# Designing a minibinder against lactoylglutathione lyase

The target was a bacterial lactoylglutathione lyase.

Target sequence: MRLHHIGKVVSNLEEAVEYYKSTFGFSKLDEPVIDPIQKVEVCFVEMGLGRDLTIELIKPVSEDSPVSKFLSQGGGLHHLCFEVDDIHEAIKTLRAKGSLIFGEPVPGKGHKDQLTVWLYTSEKELVELVEKEKK

Starting binder: MKDIEDMSIDELKERIMDLLDYIEENGVDTKELRKELKKLLDQLVDKRFGDDPDEGGPLQFFIESMFYNPKYFNLDSIREFVKVV

The predicted pose of the binder on its target:
């Protein structure tokens, strides 16, 4: 299990990208991608050419996005995402440790269609898992 | 029937579990039943965490995600959610 990214909810993607670039020297990884299911637009910025830290910047695309209420309360750091080798084995382990798993793994549009799943830990933390890309 | 806003946390949990049982036992999954289920879940979170919206945020994210994406909607996950709240 490896840290994949930190998710951050922001009101303006372009301004947030510029903030990380100018303040910390991060680089924009790719163009923003719309996830129509989560009703968000996401853009990744990375430190150390993607070897150290990646931030997923997240903006709601409508008032009924799952992150709109969070944004109205100030936004900011939203979730950790961990990369796992086998998402089904990770789910089995984490469920046994008291995590609530959000349905079944699905391909993530912002993750090159790699399988993703949300979970809520026994310490009330929102976490995302992403299955490692198979070569 | 008691107004949803007047239900206690235990009453809301019982009503949600009864509705989940009805959907599963009858193989009936209608737009109206999903709308009622969402209303009950929203009220459960609001009543449990209305004084602490920061703890309710991840749970509200669960509800919105579950009902917007047919692939996320899962009766067993909702049963486990009710136990956590």
């Amino acid at each position: 299990m490896r840290l994949h990214h930190i998710g951050k909810v922001v009101s303006n993607l372009e301004e947030a990208v510029e903030y990380y670039k100018s303040t910390f020297g991060f680089s924009k990884l790719d163009e923003p991608v719309i996830d129509p299911i989560q009703k968000v637009e996401v853009c990744f910025v990375e430190m150390g050419l993607g070897r150290d830290l990646t931030i997923e910047l997240i903006k709601p695309v409508s008032e009924d996005s799952p992150v709109s209420k969070f944004l109205s309360q100030g936004g900011g750091l939203h979730h950790l995402c961990f990369e796992v080798d086998d998402i089904h084995e990770a789910i089995k382990t984490l469920r046994a440790k008291g995590s609530l798993i959000f349905g079944e793994p699905v391909p993530g549009k912002g993750h090159k269609d790699q399988l993703t799943v949300w979970l809520y830990t026994s310490e009330k933390e929102l976490v995302e898992l992403v299955e490692k890309e198979k070569k | 029937m008691k107004d949803i806003e007047d239900m206690s946390i235990d009453e809301l949990k019982e009503r949600i579990m009864d509705l989940l049982d009805y959907i599963e036992e009858n193989g009936v999954d209608t737009k109206e039943l999903r709308k009622e289920l969402k209303k009950l879940l929203d009220q459960l979170v609001d009543k449990r965490f209305g004084d602490d919206p920061d703890e309710g945020g991840p749970l509200q994210f669960f509800i919105e995600s579950m009902f917007y994406n047919p692939k996320y909607f899962n009766l067993d996950s909702i049963r486990e959610f009710v136990k956590v709240v």

All structures and binding outcomes here were predicted by computation, and none was measured in an experiment.

## S65T and Y72R

With S65T and Y72R together, predicted affinity was higher than for the starting binder. In helix 3, Thr65 reached the target's Phe102, whereas serine had only grazed Gln38 and Pro66. In the following loop, Arg72 gave up tyrosine's hydrogen bond to the target's Gln38 but bonded to Thr116 and the backbone of Glu104. Either mutation could have contributed, and the double mutant became the baseline.

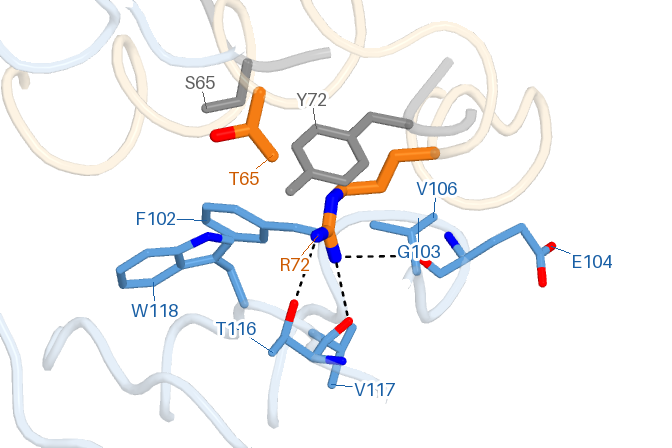
Y72R and S65T near the target's Phe102, Glu104 and Thr116, with old side chains gray, new ones orange and target residues blue. These views use one predicted model apiece and draw its polar contacts as dashes; the text goes by what most predictions agree on, which may be fewer bonds.

## R72L

Computed binding went down with R72L. Leucine touched the target's Ile37 and Val106, but the hydrogen bonds to Glu104 and Thr116 disappeared. Nonpolar contact apparently could not replace them, and Arg72 stayed.

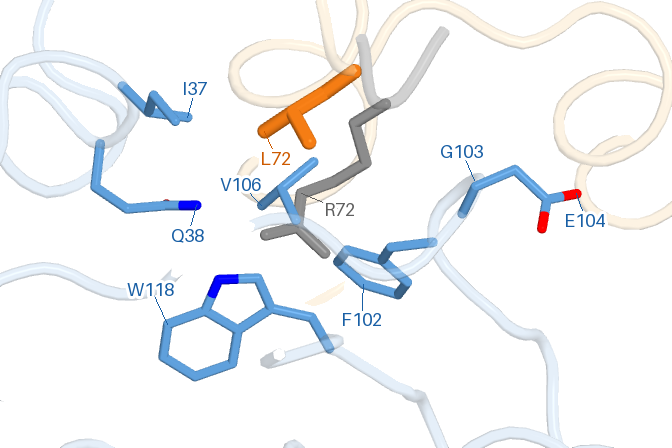
R72L beside the target's Ile37, Glu104 and Val106.

## R72W

R72W made the modelled interface deteriorate sharply, leaving no reliable binding pose. A rigid indole probably could not reproduce arginine's flexible reach toward the target's Thr116.

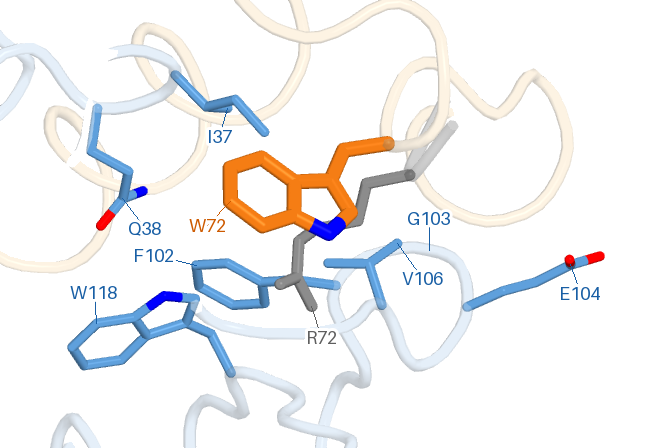
R72W near the target's Ile37, Glu104 and Val106.

## F61H

Predicted affinity was much lower for F61H, and the binder could not be placed with confidence. Phe61, in helix 3, had nestled among the target's Pro66, His78, Phe102, Trp118 and Leu126. Histidine's smaller, polar ring likely suited this mostly hydrophobic pocket poorly.

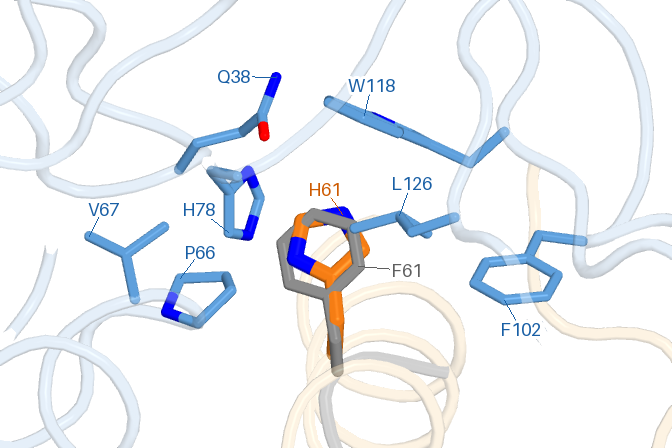
F61H among the target's Pro66, His78, Trp118 and Leu126.

## R72A and E80I

Combining R72A with E80I sent computed binding far down, with no trustworthy pose. Alanine could not supply Arg72's side-chain hydrogen bonds, and isoleucine could not keep the salt bridge from Glu80, in helix 4, to the target's Arg95. The two effects could not be separated.

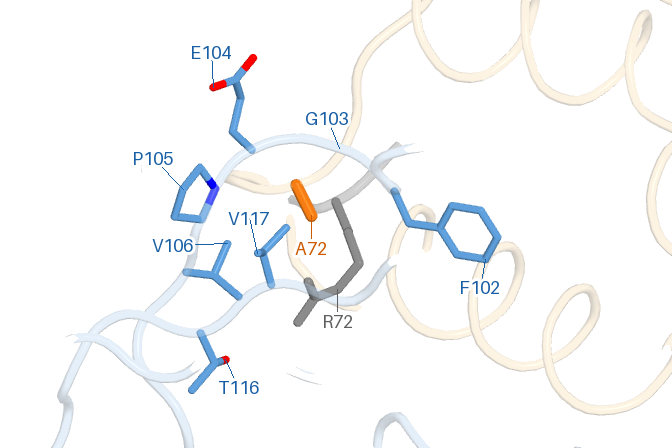
R72A beside the target's Glu104, Val106 and Thr116.

## L59A

The modelled interface deteriorated with L59A. Leu59, in helix 3, had rested against the target's Tyr120, which alanine scarcely reached. The binder's Glu55 also lost its salt bridge to the target's Lys124, suggesting that leucine helped seat this end of the helix.

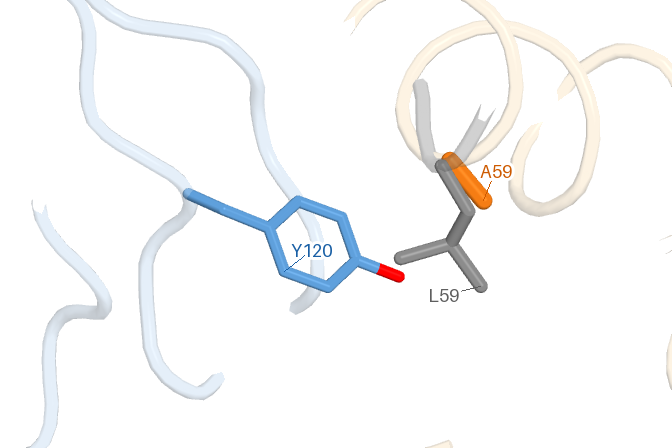
L59A next to the target's Tyr120.

## M66G

M66G gave much lower predicted affinity and no dependable pose. The binder's Met66 had lain across the target's Phe102 and Gly103. Glycine removed that nonpolar cover and may also have loosened helix 3.

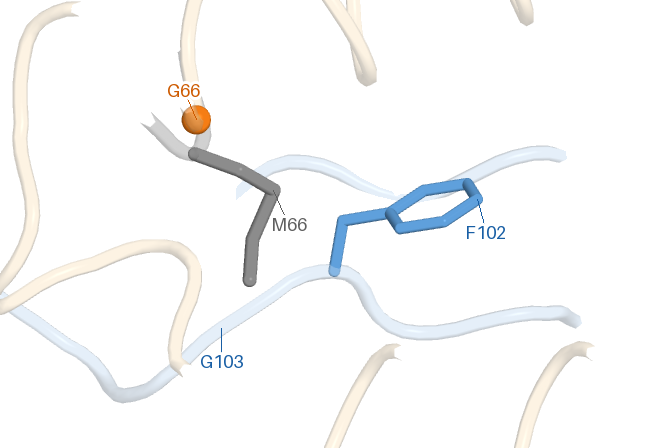
M66G by the target's Phe102 and Gly103.

## Y68N

For Y68N, computed binding went up. Tyr68, in helix 3, had contacted the target's Ile37, Gln38 and Lys39, with a hydrogen bond to the lysine. Asparagine only brushed this loop, so the contacts did not explain the gain. The mutant became the baseline.

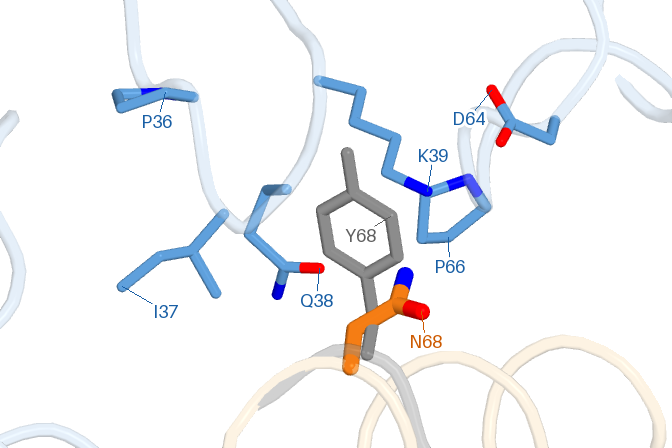
Y68N beside the target's Ile37, Gln38 and Lys39.

## P53L

Predicted affinity was lower with P53L. Pro53, in helix 3, had touched the target's Gln73, whereas leucine found no lasting partner. The salt bridge from the binder's Glu55 to the target's Lys124 also vanished, perhaps because proline's rigidity had shaped the nearby backbone.

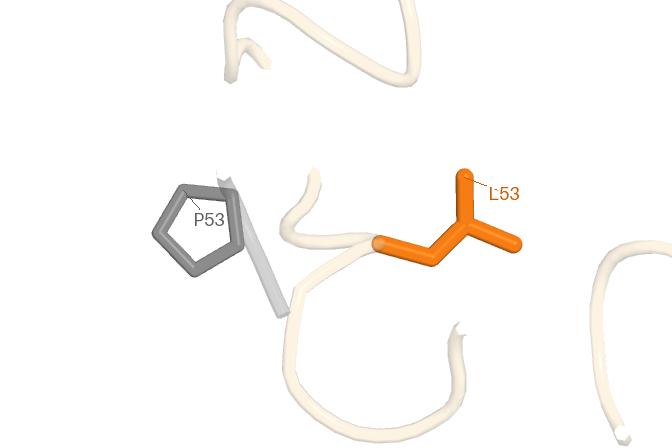
P53L with the old binder laid onto the new pose, and no target residue close enough to draw.

## T65E and S77N

The pair T65E and S77N caused the modelled interface to deteriorate greatly. Glu65 exchanged contact with the target's Phe102 for contact with Trp118 and a hydrogen bond to Gln38. In helix 4, Ser77 had bonded to the target backbone at Ile101 and Gly103, but asparagine held only Ile101. A charge beside aromatic rings, the lost bond, or both may have been responsible.

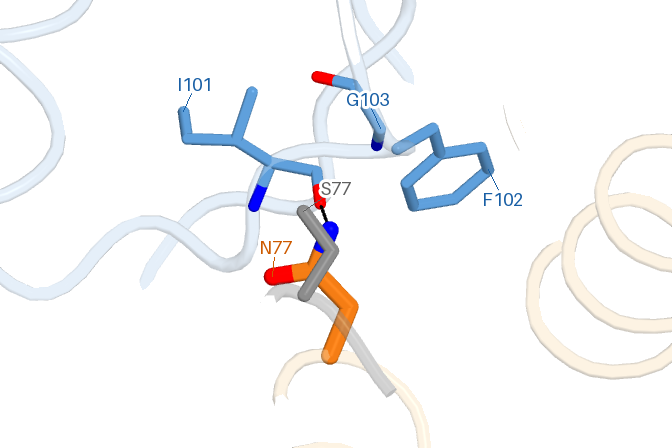
S77N alongside the target's Ile101, Phe102 and Gly103.

## F61V

Computed binding went down steeply with F61V, and the pose became uncertain. Valine was hydrophobic but presumably too short to fill the pocket around the target's Trp118 and Leu126. Together with F61H, this suggested a need for both size and nonpolar character.

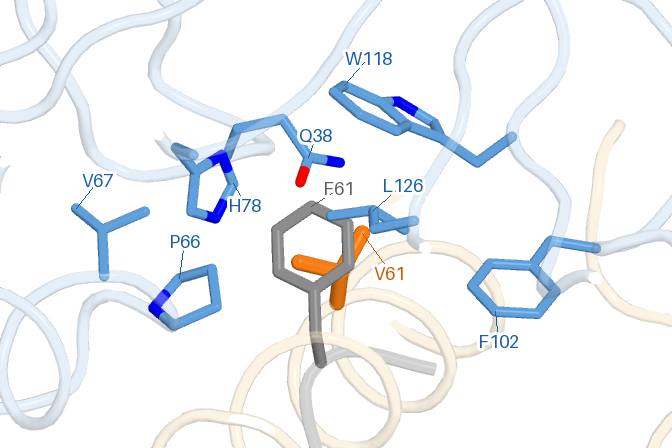
F61V among the target's Pro66, His78, Trp118 and Leu126.

## R72E

With R72E, predicted affinity was far lower. Glutamate still touched the target's Val106 but lost the hydrogen bonds to Glu104 and Thr116, and its charge may have repelled Glu104. Since uncharged replacements had also fared worse, arginine's reach and hydrogen-bond donors probably mattered too.

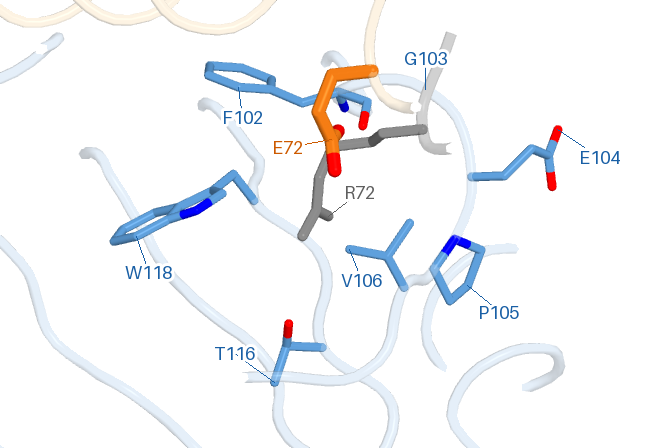
R72E near the target's Glu104, Val106 and Thr116.

## T65S

The reversion T65S brought computed binding down. Serine formed a hydrogen bond to the target's Gln38, but both it and the binder's Phe61 lost contact with Phe102. This isolated a benefit of threonine in the current baseline, plausibly from its extra methyl group.

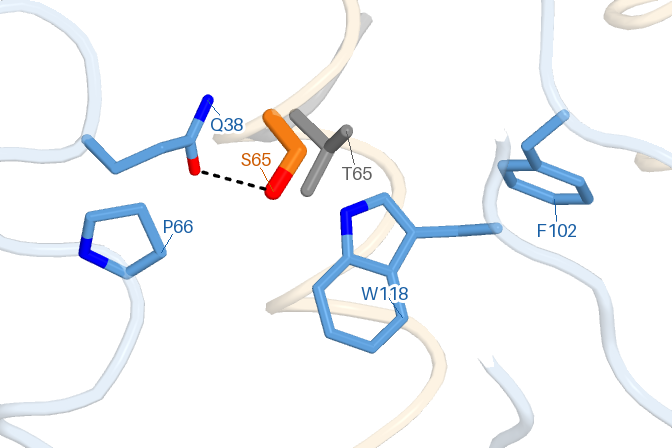
T65S near the target's Gln38, Phe102 and Trp118.

## F62L

The modelled interface improved with F62L. Phe62, in helix 3, had touched the target's Leu100 and Phe102. Leucine kept Phe102 and reached Trp118, Tyr120 and Leu126, apparently fitting more snugly against the target's strands. The binder's Thr65 meanwhile shifted from Phe102 to a hydrogen bond with Gln38. This mutant became the baseline.

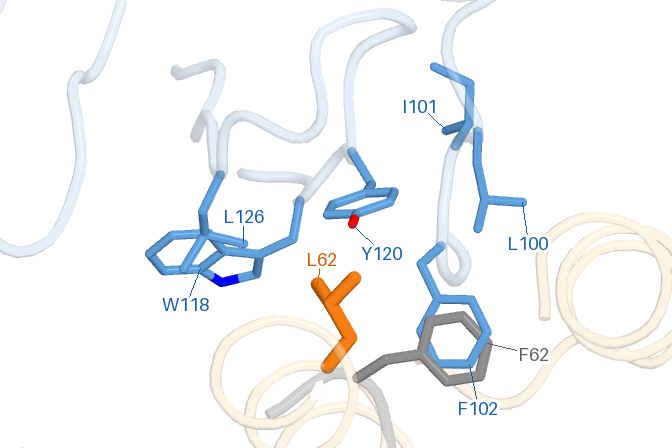
F62L among the target's Phe102, Trp118, Tyr120 and Leu126.

## E64D

E64D led to higher predicted affinity and was carried forward. Both acidic side chains lay against the target's Pro66 from helix 3, so the local contact offered no explanation. Elsewhere, the binder's Asn68 gained a hydrogen bond to the target's Gln38, and Val84 replaced Phe81 against the target's Leu100, hinting at a small repositioning.

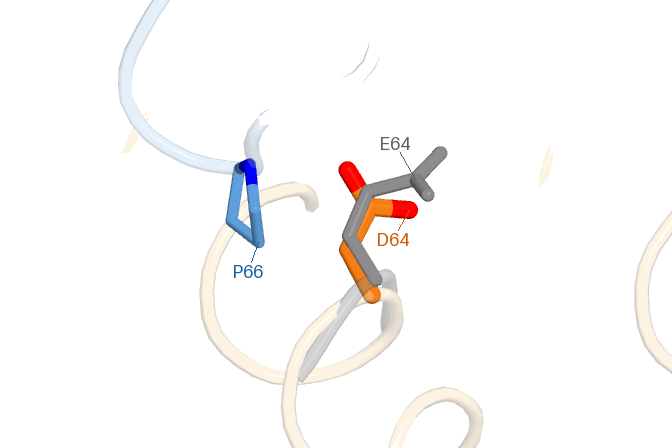
E64D beside the target's Pro66.

## L62W

Computed binding went far down for L62W. Tryptophan kept the target's Phe102 but lost Trp118, Leu119, Tyr120 and Leu126, and the binder's Met66 came away from Phe102 and Gly103. As with phenylalanine, the ring seemed too bulky to settle where leucine had.

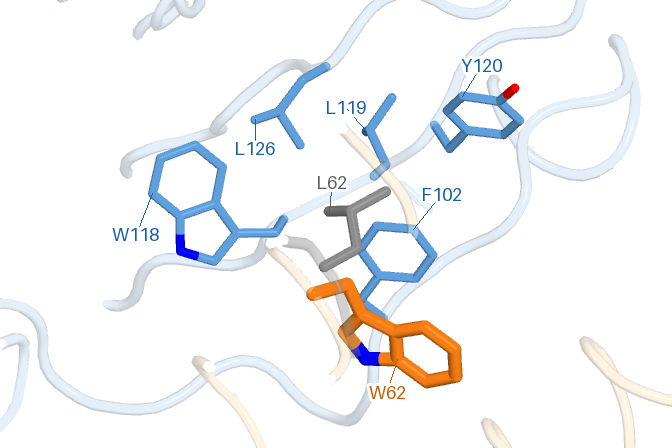
L62W near the target's Phe102, Trp118 and Tyr120.

## E55N and L62E

The modelled interface deteriorated severely with E55N and L62E. Asn55, in helix 3, lost the salt bridge to the target's Lys124. Glu62 bonded to the target backbone at Phe102 and Tyr120, but put a charge on a hydrophobic surface, where shedding water was probably costly. Neither mutation was tested alone, and the baseline was retained.

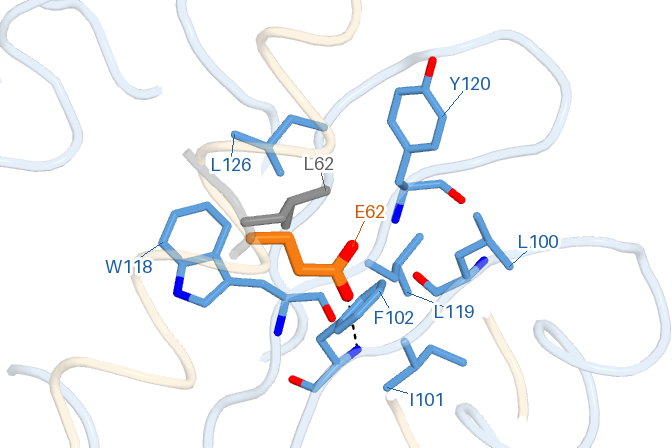
L62E among the target's Phe102, Trp118 and Tyr120.

## The final design and what the target wants

The best design carried F62L, E64D, S65T, Y68N and Y72R. Its predicted affinity was far higher than the starting binder's, and its interface was modelled with confidence.

Final binder: MKDIEDMSIDELKERIMDLLDYIEENGVDTKELRKELKKLLDQLVDKRFGDDPDEGGPLQFLIDTMFNNPKRFNLDSIREFVKVV

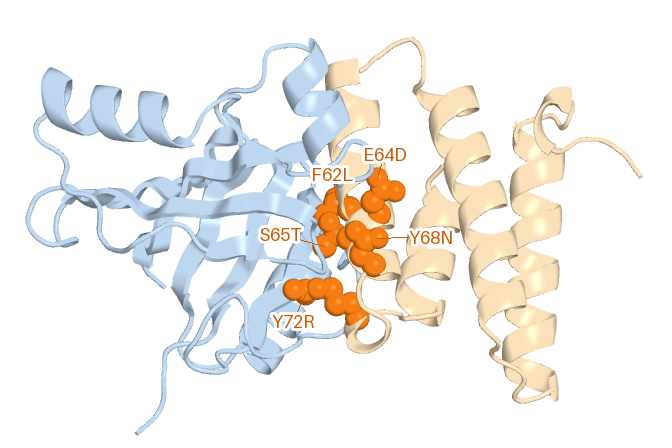
The final complex, with the target pale blue, the binder pale orange and the side chains that differ from the start as orange spheres.

The predictions favored a hydrophobic face on helix 3, matched to the target's Phe102, Trp118, Tyr120 and Leu126. On the binder, this meant a large nonpolar ring at 61, leucine rather than an aromatic at 62, and the long side chains of Leu59 and Met66. Threonine was preferred to serine at 65, and proline to leucine at 53.

Around that core, the models favored Arg72, bonded to the target's Thr116 and Glu104, and the shorter polar residues Asp64 and Asn68. The binder's Glu55 and Glu80 paired with the target's Lys124 and Arg95, and its Ser77 held the target backbone at Ile101 and Gly103, although these residues were changed only in double mutants. The predictions argued against shrinking the side chains at 59, 61 or 66, adding bulk at 62, replacing Arg72 and, less certainly, placing a negative charge at 62 or 65.